The starting design is a 67-residue minibinder with two helices, and it has no reliably predicted position on its target, the ribonuclease P protein component from Brachymonas. All structures and binding outcomes here are computed, and none was measured in an experiment.

Target sequence: MQRLQNSAQFQAVMQGSIVGRTPHFVLHALHWLPTPDDHAGAGFAASGQRPLFRAGRHCGVLVPKRWARRAVTRSTIKRQMRAVAAAHAGQIPEQTAVVIRLRSAFDRKRFISATSDALRVAVRTELEQLFSRACWQDLRPVAGVPLHPAGARAASTPNPPAATPSGTMRAAP

Starting binder: NFSKKEKEEKLEKIQDILFDIFFDEASEFLNKAMKKGMINDKEEDELYLALIRAFSSFMKELEKAFL

Co-folded model of the target and the binder:
């Protein structure tokens, strides 16, 4: 299972479907059909389009600082998110990217030692519930692999020089 | 002067920073609205999607200004 690498990938998945919820977590998913054009030889490189995802399964994790103030707490939660996603990878369809999102803080009074075993167990237990409840069978694919939003840059010209924008809008010709 | 590739790489880093800031603020807003009972889980999902879409439009405008 591959990790999400940039904000464009996160944004694409988070605009997809919500396939699960628990009190502290949301599971986002984006599923796409394999690209049939590869058999026609049209290839993404020939079109100037860049696929946002490689083939297979992808996972990103989002742990906002506002819900987990200590870095060791964030690392603990992220590690559990990735471990549970890996353990449930067989349930995730091929050509699917998921994002696990922390949506609220765990009770500070109950978990004063931010990396306590109690916190780790609570996080793990809820993440197991999240994945066990996930509605994968209702997930509808988009027609093809999402593309980088850079299509506007790539579609306009092949490698425009930096000076081109200054020539188009600075002066009324 | 930066090459087109260098400007695009700098823009991507800026966009990643702004996404982290936006996501943090959006998460706080929605959680407060949920805790106050102003929205339910379905409405939170709808508002979250609207906020992400608006942010994606903002990122396109940022690209125009930077490049």
């Amino acid at each position: 299972m591959q990790r999400l690498q940039n904000s464009a990938q996160f944004q694409a998945v988070m605009q997809g479907s919500i396939v699960g919820r628990t009190p502290h977590f949301v599971l986002h998913a984006l599923h796409w059909l394999p690209t049939p054009d590869d058999h026609a030889g049209a290839g993404f490189a020939a079109s100037g389009q860049r696929p946002l995802f490689r083939a297979g399964r992808h996972c990103g994790v989002l742990v906002p600082k506002r819900w987990a103030r200590r870095a060791v707490t964030r690392s603990t939660i992220k590690r559990q998110m990735r471990a549970v996603a890996a353990a449930h990878a067989g349930q995730i369809p091929e050509q699917t990217a998921v994002v696990i999102r922390l949506r609220s803080a765990f009770d500070r009074k109950r978990f004063i030692s931010a990396t306590s075993d109690a916190l780790r167990v609570a996080v793990r237990t809820e993440l197991e519930q999240l994945f066990s409840r996930a509605c994968w069978q209702d997930l509808r694919p988009v027609a093809g692999v999402p593309l980088h939003p850079a299509g506007a840059r790539a579609a306009s010209t092949p490698n425009p020089p930096a000076a081109t924008p200054s020539g188009t809008m600075r002066a009324a010709p | 002067n930066f090459s087109k590739k260098e400007k695009e790489e700098k823009l991507e880093k800026i966009q990643d920073i702004l996404f982290d800031i936006f996501f943090d603020e959006a998460s706080e807003f929605l959680n407060k609205a949920m805790k106050k009972g102003m929205i339910n889980d379905k409405e939170e999902d709808e508002l979250y999607l609207a906020l992400i879409r608006a942010f994606s439009s903002f990122m396109k405008e940022l690209e125009k200004a930077f490049l």

Each round alters the incumbent, meaning the best design so far, and is judged against it. Changes always refer to binder residues.

## Round 1: Y48H

What happens when histidine replaces a tyrosine in helix 2? Predicted affinity stays about level, so the starting design remains the incumbent. Neither version can be placed on the target with confidence, leaving no contacts to compare.

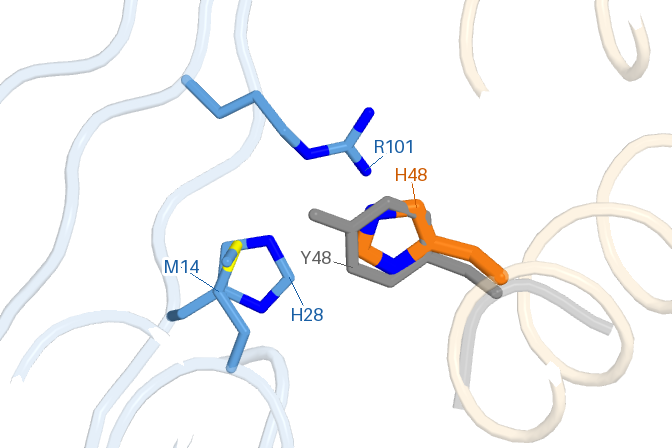
Y48H is shown with target Met14, His28 and Arg101, with the old side chain in gray, the new one in orange and target residues in blue. Each close-up shows one of several predicted models, with close polar atoms joined by dashes; only those that persist from model to model count as bonds in the text.

## Round 2: S27H

Does a bulkier histidine serve better than serine in helix 1? Predicted affinity falls, and Ser27 stays. The binder's placement is uncertain both before and after, so contacts cannot explain the loss.

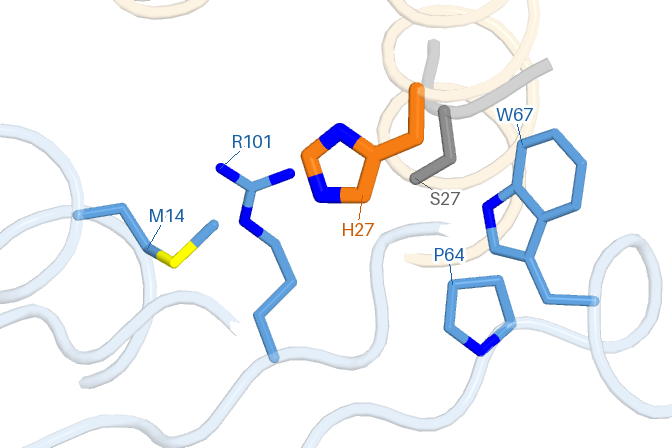
S27H is shown with target Met14, Pro64, Trp67 and Arg101.

## Round 3: R53H

How does the design fare with histidine for an arginine in helix 2? The change lowers predicted affinity and is dropped. A long, positive side chain becomes a mostly neutral ring, but without a dependable binding geometry the cause remains open.

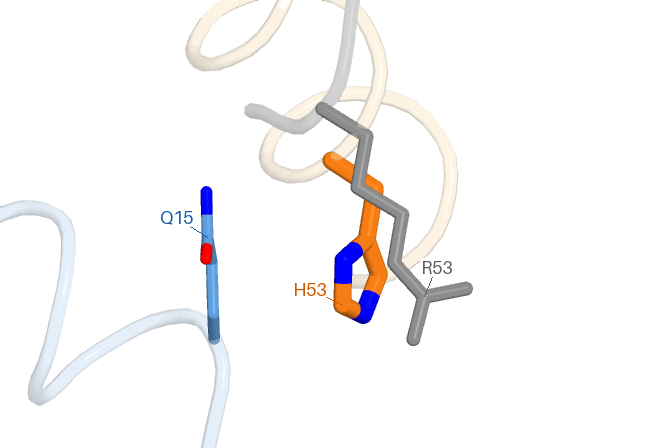
R53H appears with target Gln15.

## Round 4: S56T/E63K

What follows from adding a methyl group and reversing a charge, both in helix 2? Predicted affinity falls, and neither change is kept. The binder still has no settled position, and the two effects cannot be separated.

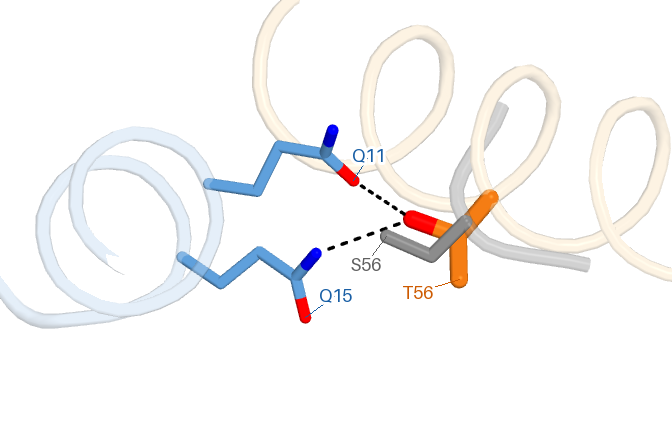
S56T is drawn with target Gln11 and Gln15.

## Round 5: D24E

Does lengthening an acidic side chain in helix 1 by one carbon matter? Predicted affinity rises, and D24E enters the incumbent. The binder now takes a well-defined position, with its Glu24 resting against target Pro64 and Lys65 and hydrogen bonding to the Lys65 backbone. The extra reach plausibly lets the carboxylate anchor this part of the helix.

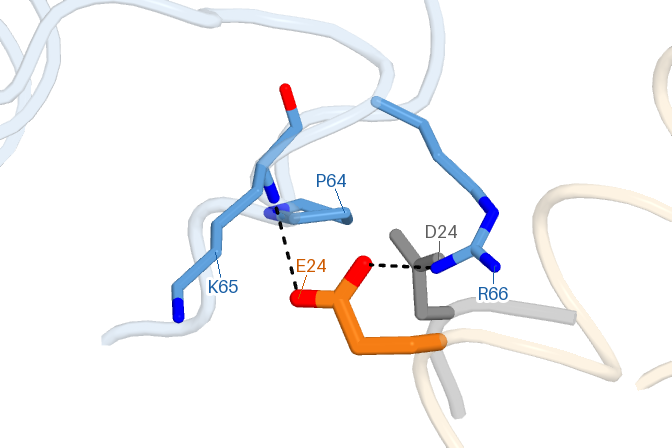
D24E is shown with target Pro64, Lys65 and Arg66.

## Round 6: D41W

What does tryptophan do in place of an aspartate in helix 2? It brings predicted affinity down, so Asp41 stays. The binder's aspartate forms a salt bridge with target Arg103, whereas tryptophan lies against target Thr22, Pro23 and Arg103. The broader contact apparently fails to repay the lost charge pairing.

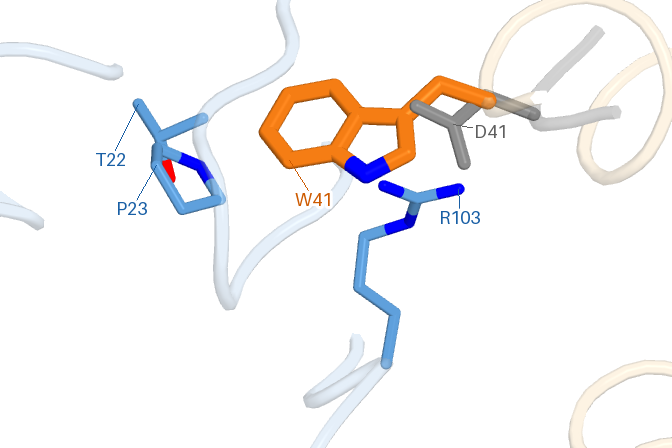
D41W appears with target Thr22, Pro23 and Arg103.

## Round 7: D20E/Y48F

What if an acid in helix 1 grows longer while a ring in helix 2 loses its hydroxyl? The pair raises predicted affinity, and both changes carry forward. Binder Asp20 has no lasting partner, but Glu20 forms a salt bridge with target Lys65. Binder Tyr48 contacts target Arg101, while Phe48 also meets Met14 and His28. Better charge pairing, snugger nonpolar packing or both could account for the gain.

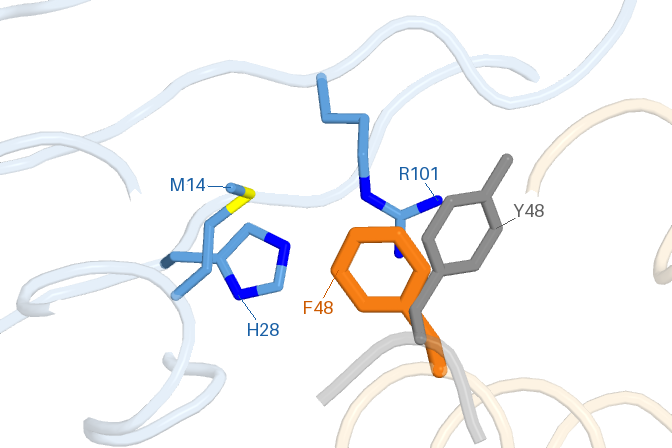
Y48F is drawn with target Met14, His28 and Arg101.

## Round 8: D45K/E63I

How does the binder respond when two acids in helix 2 become lysine and isoleucine? Predicted affinity falls steeply, and the incumbent stands. Binder Asp45 touches target Ile18 and forms a salt bridge with Arg21. Binder Glu63 lies against target Ala150 and Gly151, hydrogen bonding to the backbone of Gly151 and Ala152. The variant can no longer be placed reliably. Repulsion between the new lysine and target Arg21 is plausible, though neither change is tested alone.

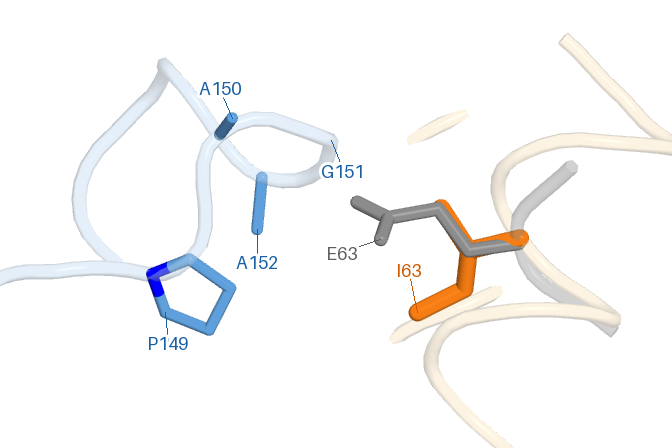
E63I is shown with target Pro149, Ala150, Gly151 and Ala152.

## Round 9: E20P

What is the effect of proline at this position in helix 1? A large fall in predicted affinity results, so Glu20 is retained. The binder gives up its salt bridge to target Lys65, and its whole placement becomes uncertain. Proline lacks a backbone amide hydrogen, so it may also disrupt the helix.

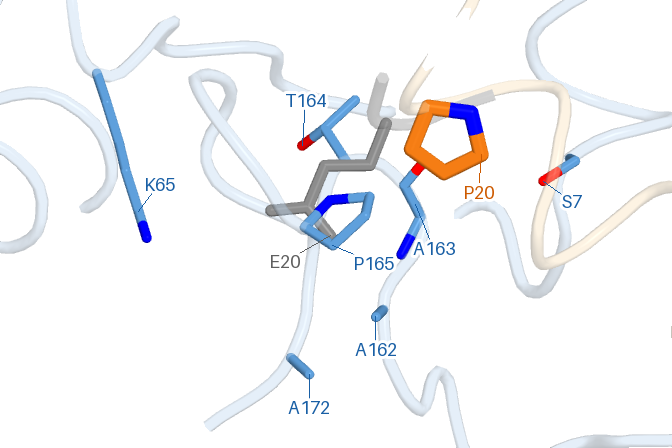
E20P appears with target residues including Ser7 and Lys65.

## Round 10: S56H

Is histidine preferable to this serine in helix 2? Predicted affinity falls, and the serine stays. Binder Ser56 hydrogen bonds to target Gln11 and Gln15, which histidine only grazes. A small hydroxyl seems to fit these glutamines better than a ring does.

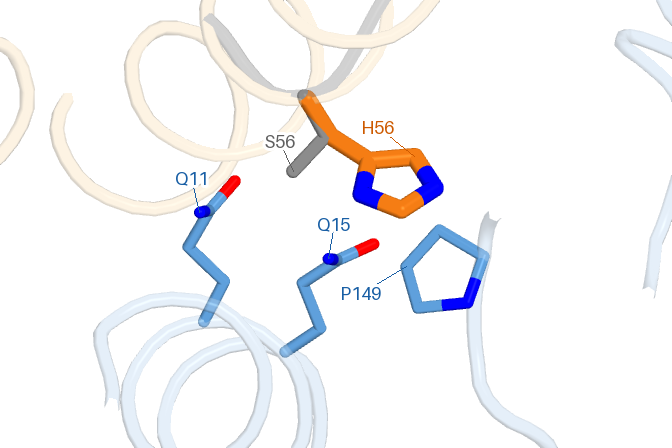
S56H is shown with target Gln11, Gln15 and Pro149, with the old binder laid onto the new pose.

## Round 11: E8L

What comes of trading glutamate for leucine early in helix 1? Predicted affinity hardly moves, and the change is not adopted. Binder Glu8 only brushes target Gly151, and leucine finds no consistent partner, suggesting a peripheral position.

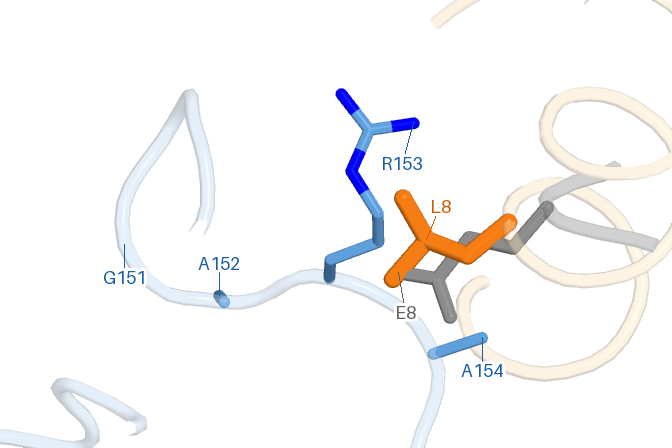
E8L is drawn with target Gly151, Ala152, Arg153 and Ala154.

## Round 12: E44D

Does shortening an acid in helix 2 make a difference? It lowers predicted affinity, so Glu44 remains. The binder's glutamate forms salt bridges with target Arg21 and Arg103, while aspartate scarcely reaches Arg103. The binder also shifts, and its Glu24 loses packing against target Lys65. The charge appears to need the longer side chain to be useful.

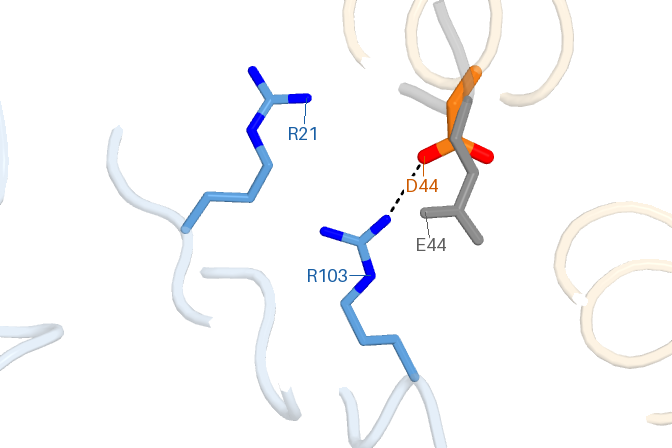
E44D appears with target Arg21 and Arg103.

## Round 13: F19T

How does threonine compare with phenylalanine here in helix 1? Predicted affinity falls sharply, and the incumbent keeps Phe19. That ring nestles among target Ser7, Phe10, Gln11, Met14 and Ala171, whereas the threonine variant has no trustworthy placement. A small polar residue probably cannot replace so central a hydrophobic anchor.

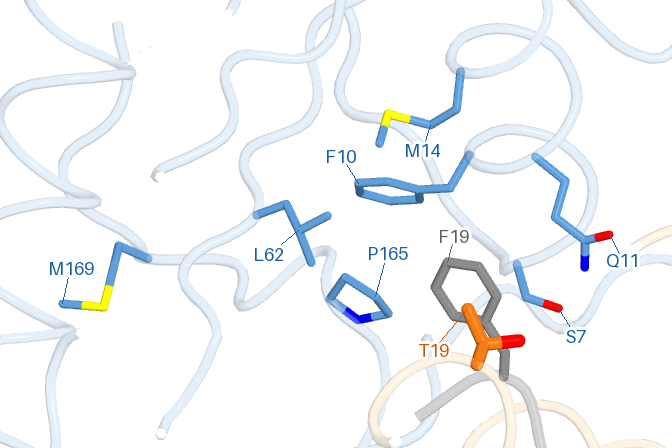
F19T is shown with target residues including Ser7, Phe10, Gln11, Met14 and Leu62.

## Round 14: E24D

What happens if position 24 returns to aspartate in the current incumbent? The reversal lowers predicted affinity and is discarded. Binder Glu24 lies against target Pro64 and Lys65 and bonds to the Lys65 backbone, while Asp24 contacts Arg66 instead. Binder Ile52 also loses its contact with target Met14. This supports the inference that reach matters here.

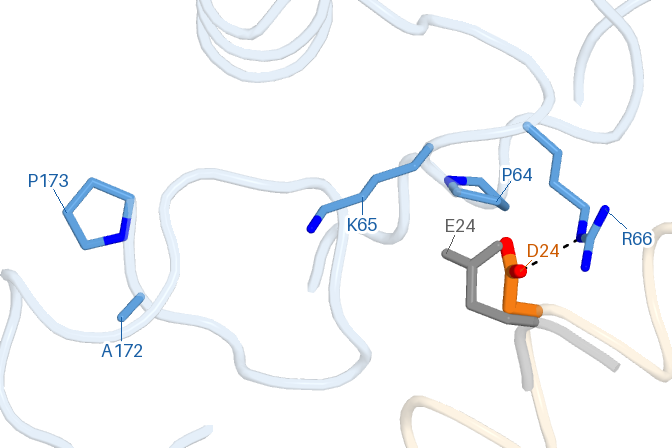
E24D is drawn with target residues including Pro64, Lys65 and Arg66.

## Round 15: F23W

What does a larger aromatic side chain do in helix 1? Predicted affinity is essentially unchanged, so Phe23 stays. Both side chains sit against target Leu62, Pro64 and Arg101. Tryptophan adds target Met14, and binder Ile52 gains a contact with target Gln11. The site seems to have room for either ring, but the added contacts bring no clear benefit.

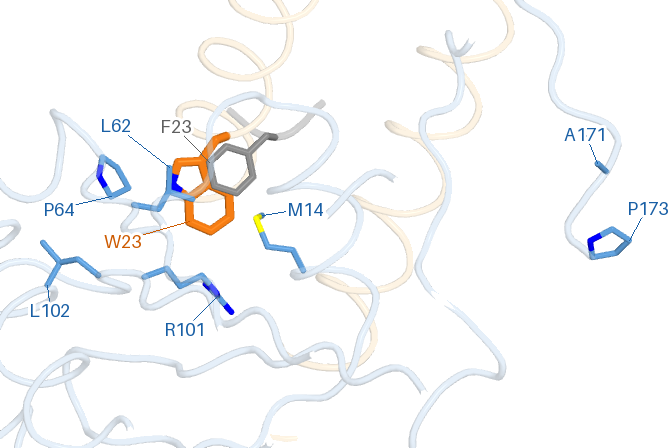
F23W appears with target residues including Met14, Leu62, Pro64 and Arg101.

## Round 16: M34R

How does arginine fare in place of methionine late in helix 1? Predicted affinity rises greatly, making this variant the incumbent. Binder Met34 has no persistent contact, whereas Arg34 lies along target Arg103 and hydrogen bonds to its backbone, although this brings like charges together.

Elsewhere, binder Glu24 gains a hydrogen bond to the backbone of target Arg66, binder Glu28 gains one to target Trp67, and binder Ile52 meets target Gln11. Binder Glu44 loses its salt bridge to target Arg21. Together, the new contacts seem to outweigh that loss and any repulsion.

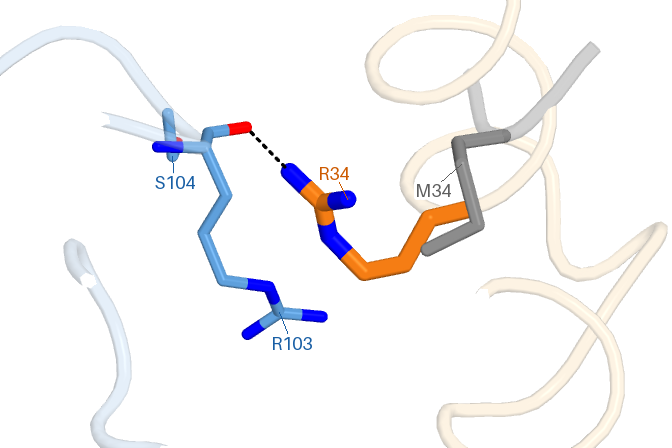
M34R is shown with target Arg103 and Ser104.

## Round 17: E25F/K35Q

What results when two charged residues in helix 1 turn neutral? Predicted affinity falls, and both changes are set aside. Binder Glu25 forms a salt bridge with target Arg66, and binder Lys35 just skims target Ser104; neither replacement keeps a stable contact. Binder Glu28 also leaves target Trp67 to pair with Arg66. Losing the Glu25 bridge is a likely cause, but the two changes are not separated.

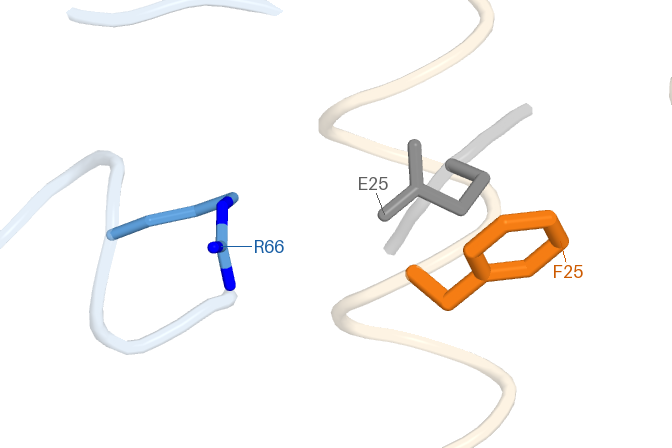
E25F is drawn with target Arg66.

## What this target wants

The best design overall comes from round 16 and carries D20E/D24E/M34R/Y48F. Its predicted affinity is far above that of the start, and its interface is modelled with confidence.

Final binder: NFSKKEKEEKLEKIQDILFEIFFEEASEFLNKARKKGMINDKEEDELFLALIRAFSSFMKELEKAFL

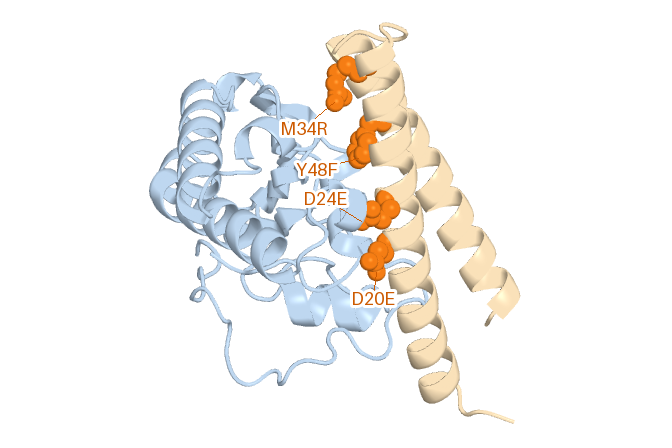
The whole final complex is shown with the target in pale blue, the binder in pale orange and side chains that differ from the start as orange spheres.

The predictions favor an aromatic center. Binder Phe19 covers target Ser7, Phe10, Gln11, Met14 and Leu62, while binder Phe48 meets target Met14, His28 and Arg101. Binder position 23, against target Leu62, Pro64 and Arg101, accepts phenylalanine or tryptophan.

Around this center, they favor acids that can reach the target's basic residues. Binder Glu20 pairs with target Lys65, Glu25 with target Arg66, Asp41 and Glu44 with target Arg103, and Asp45 with target Arg21. Hydrogen bonds to the target backbone from binder Glu24 and Arg34 also appear valuable, as does a small hydroxyl at binder position 56, beside target Gln11 and Gln15.

The predictions argue against shortening the binder's Glu24 or Glu44, putting proline at 20, replacing Phe19 with a small polar residue, or placing bulky rings at 41 or 56. Removing the acids at 25, 45 and 63 also looks risky, though that evidence comes only from paired changes.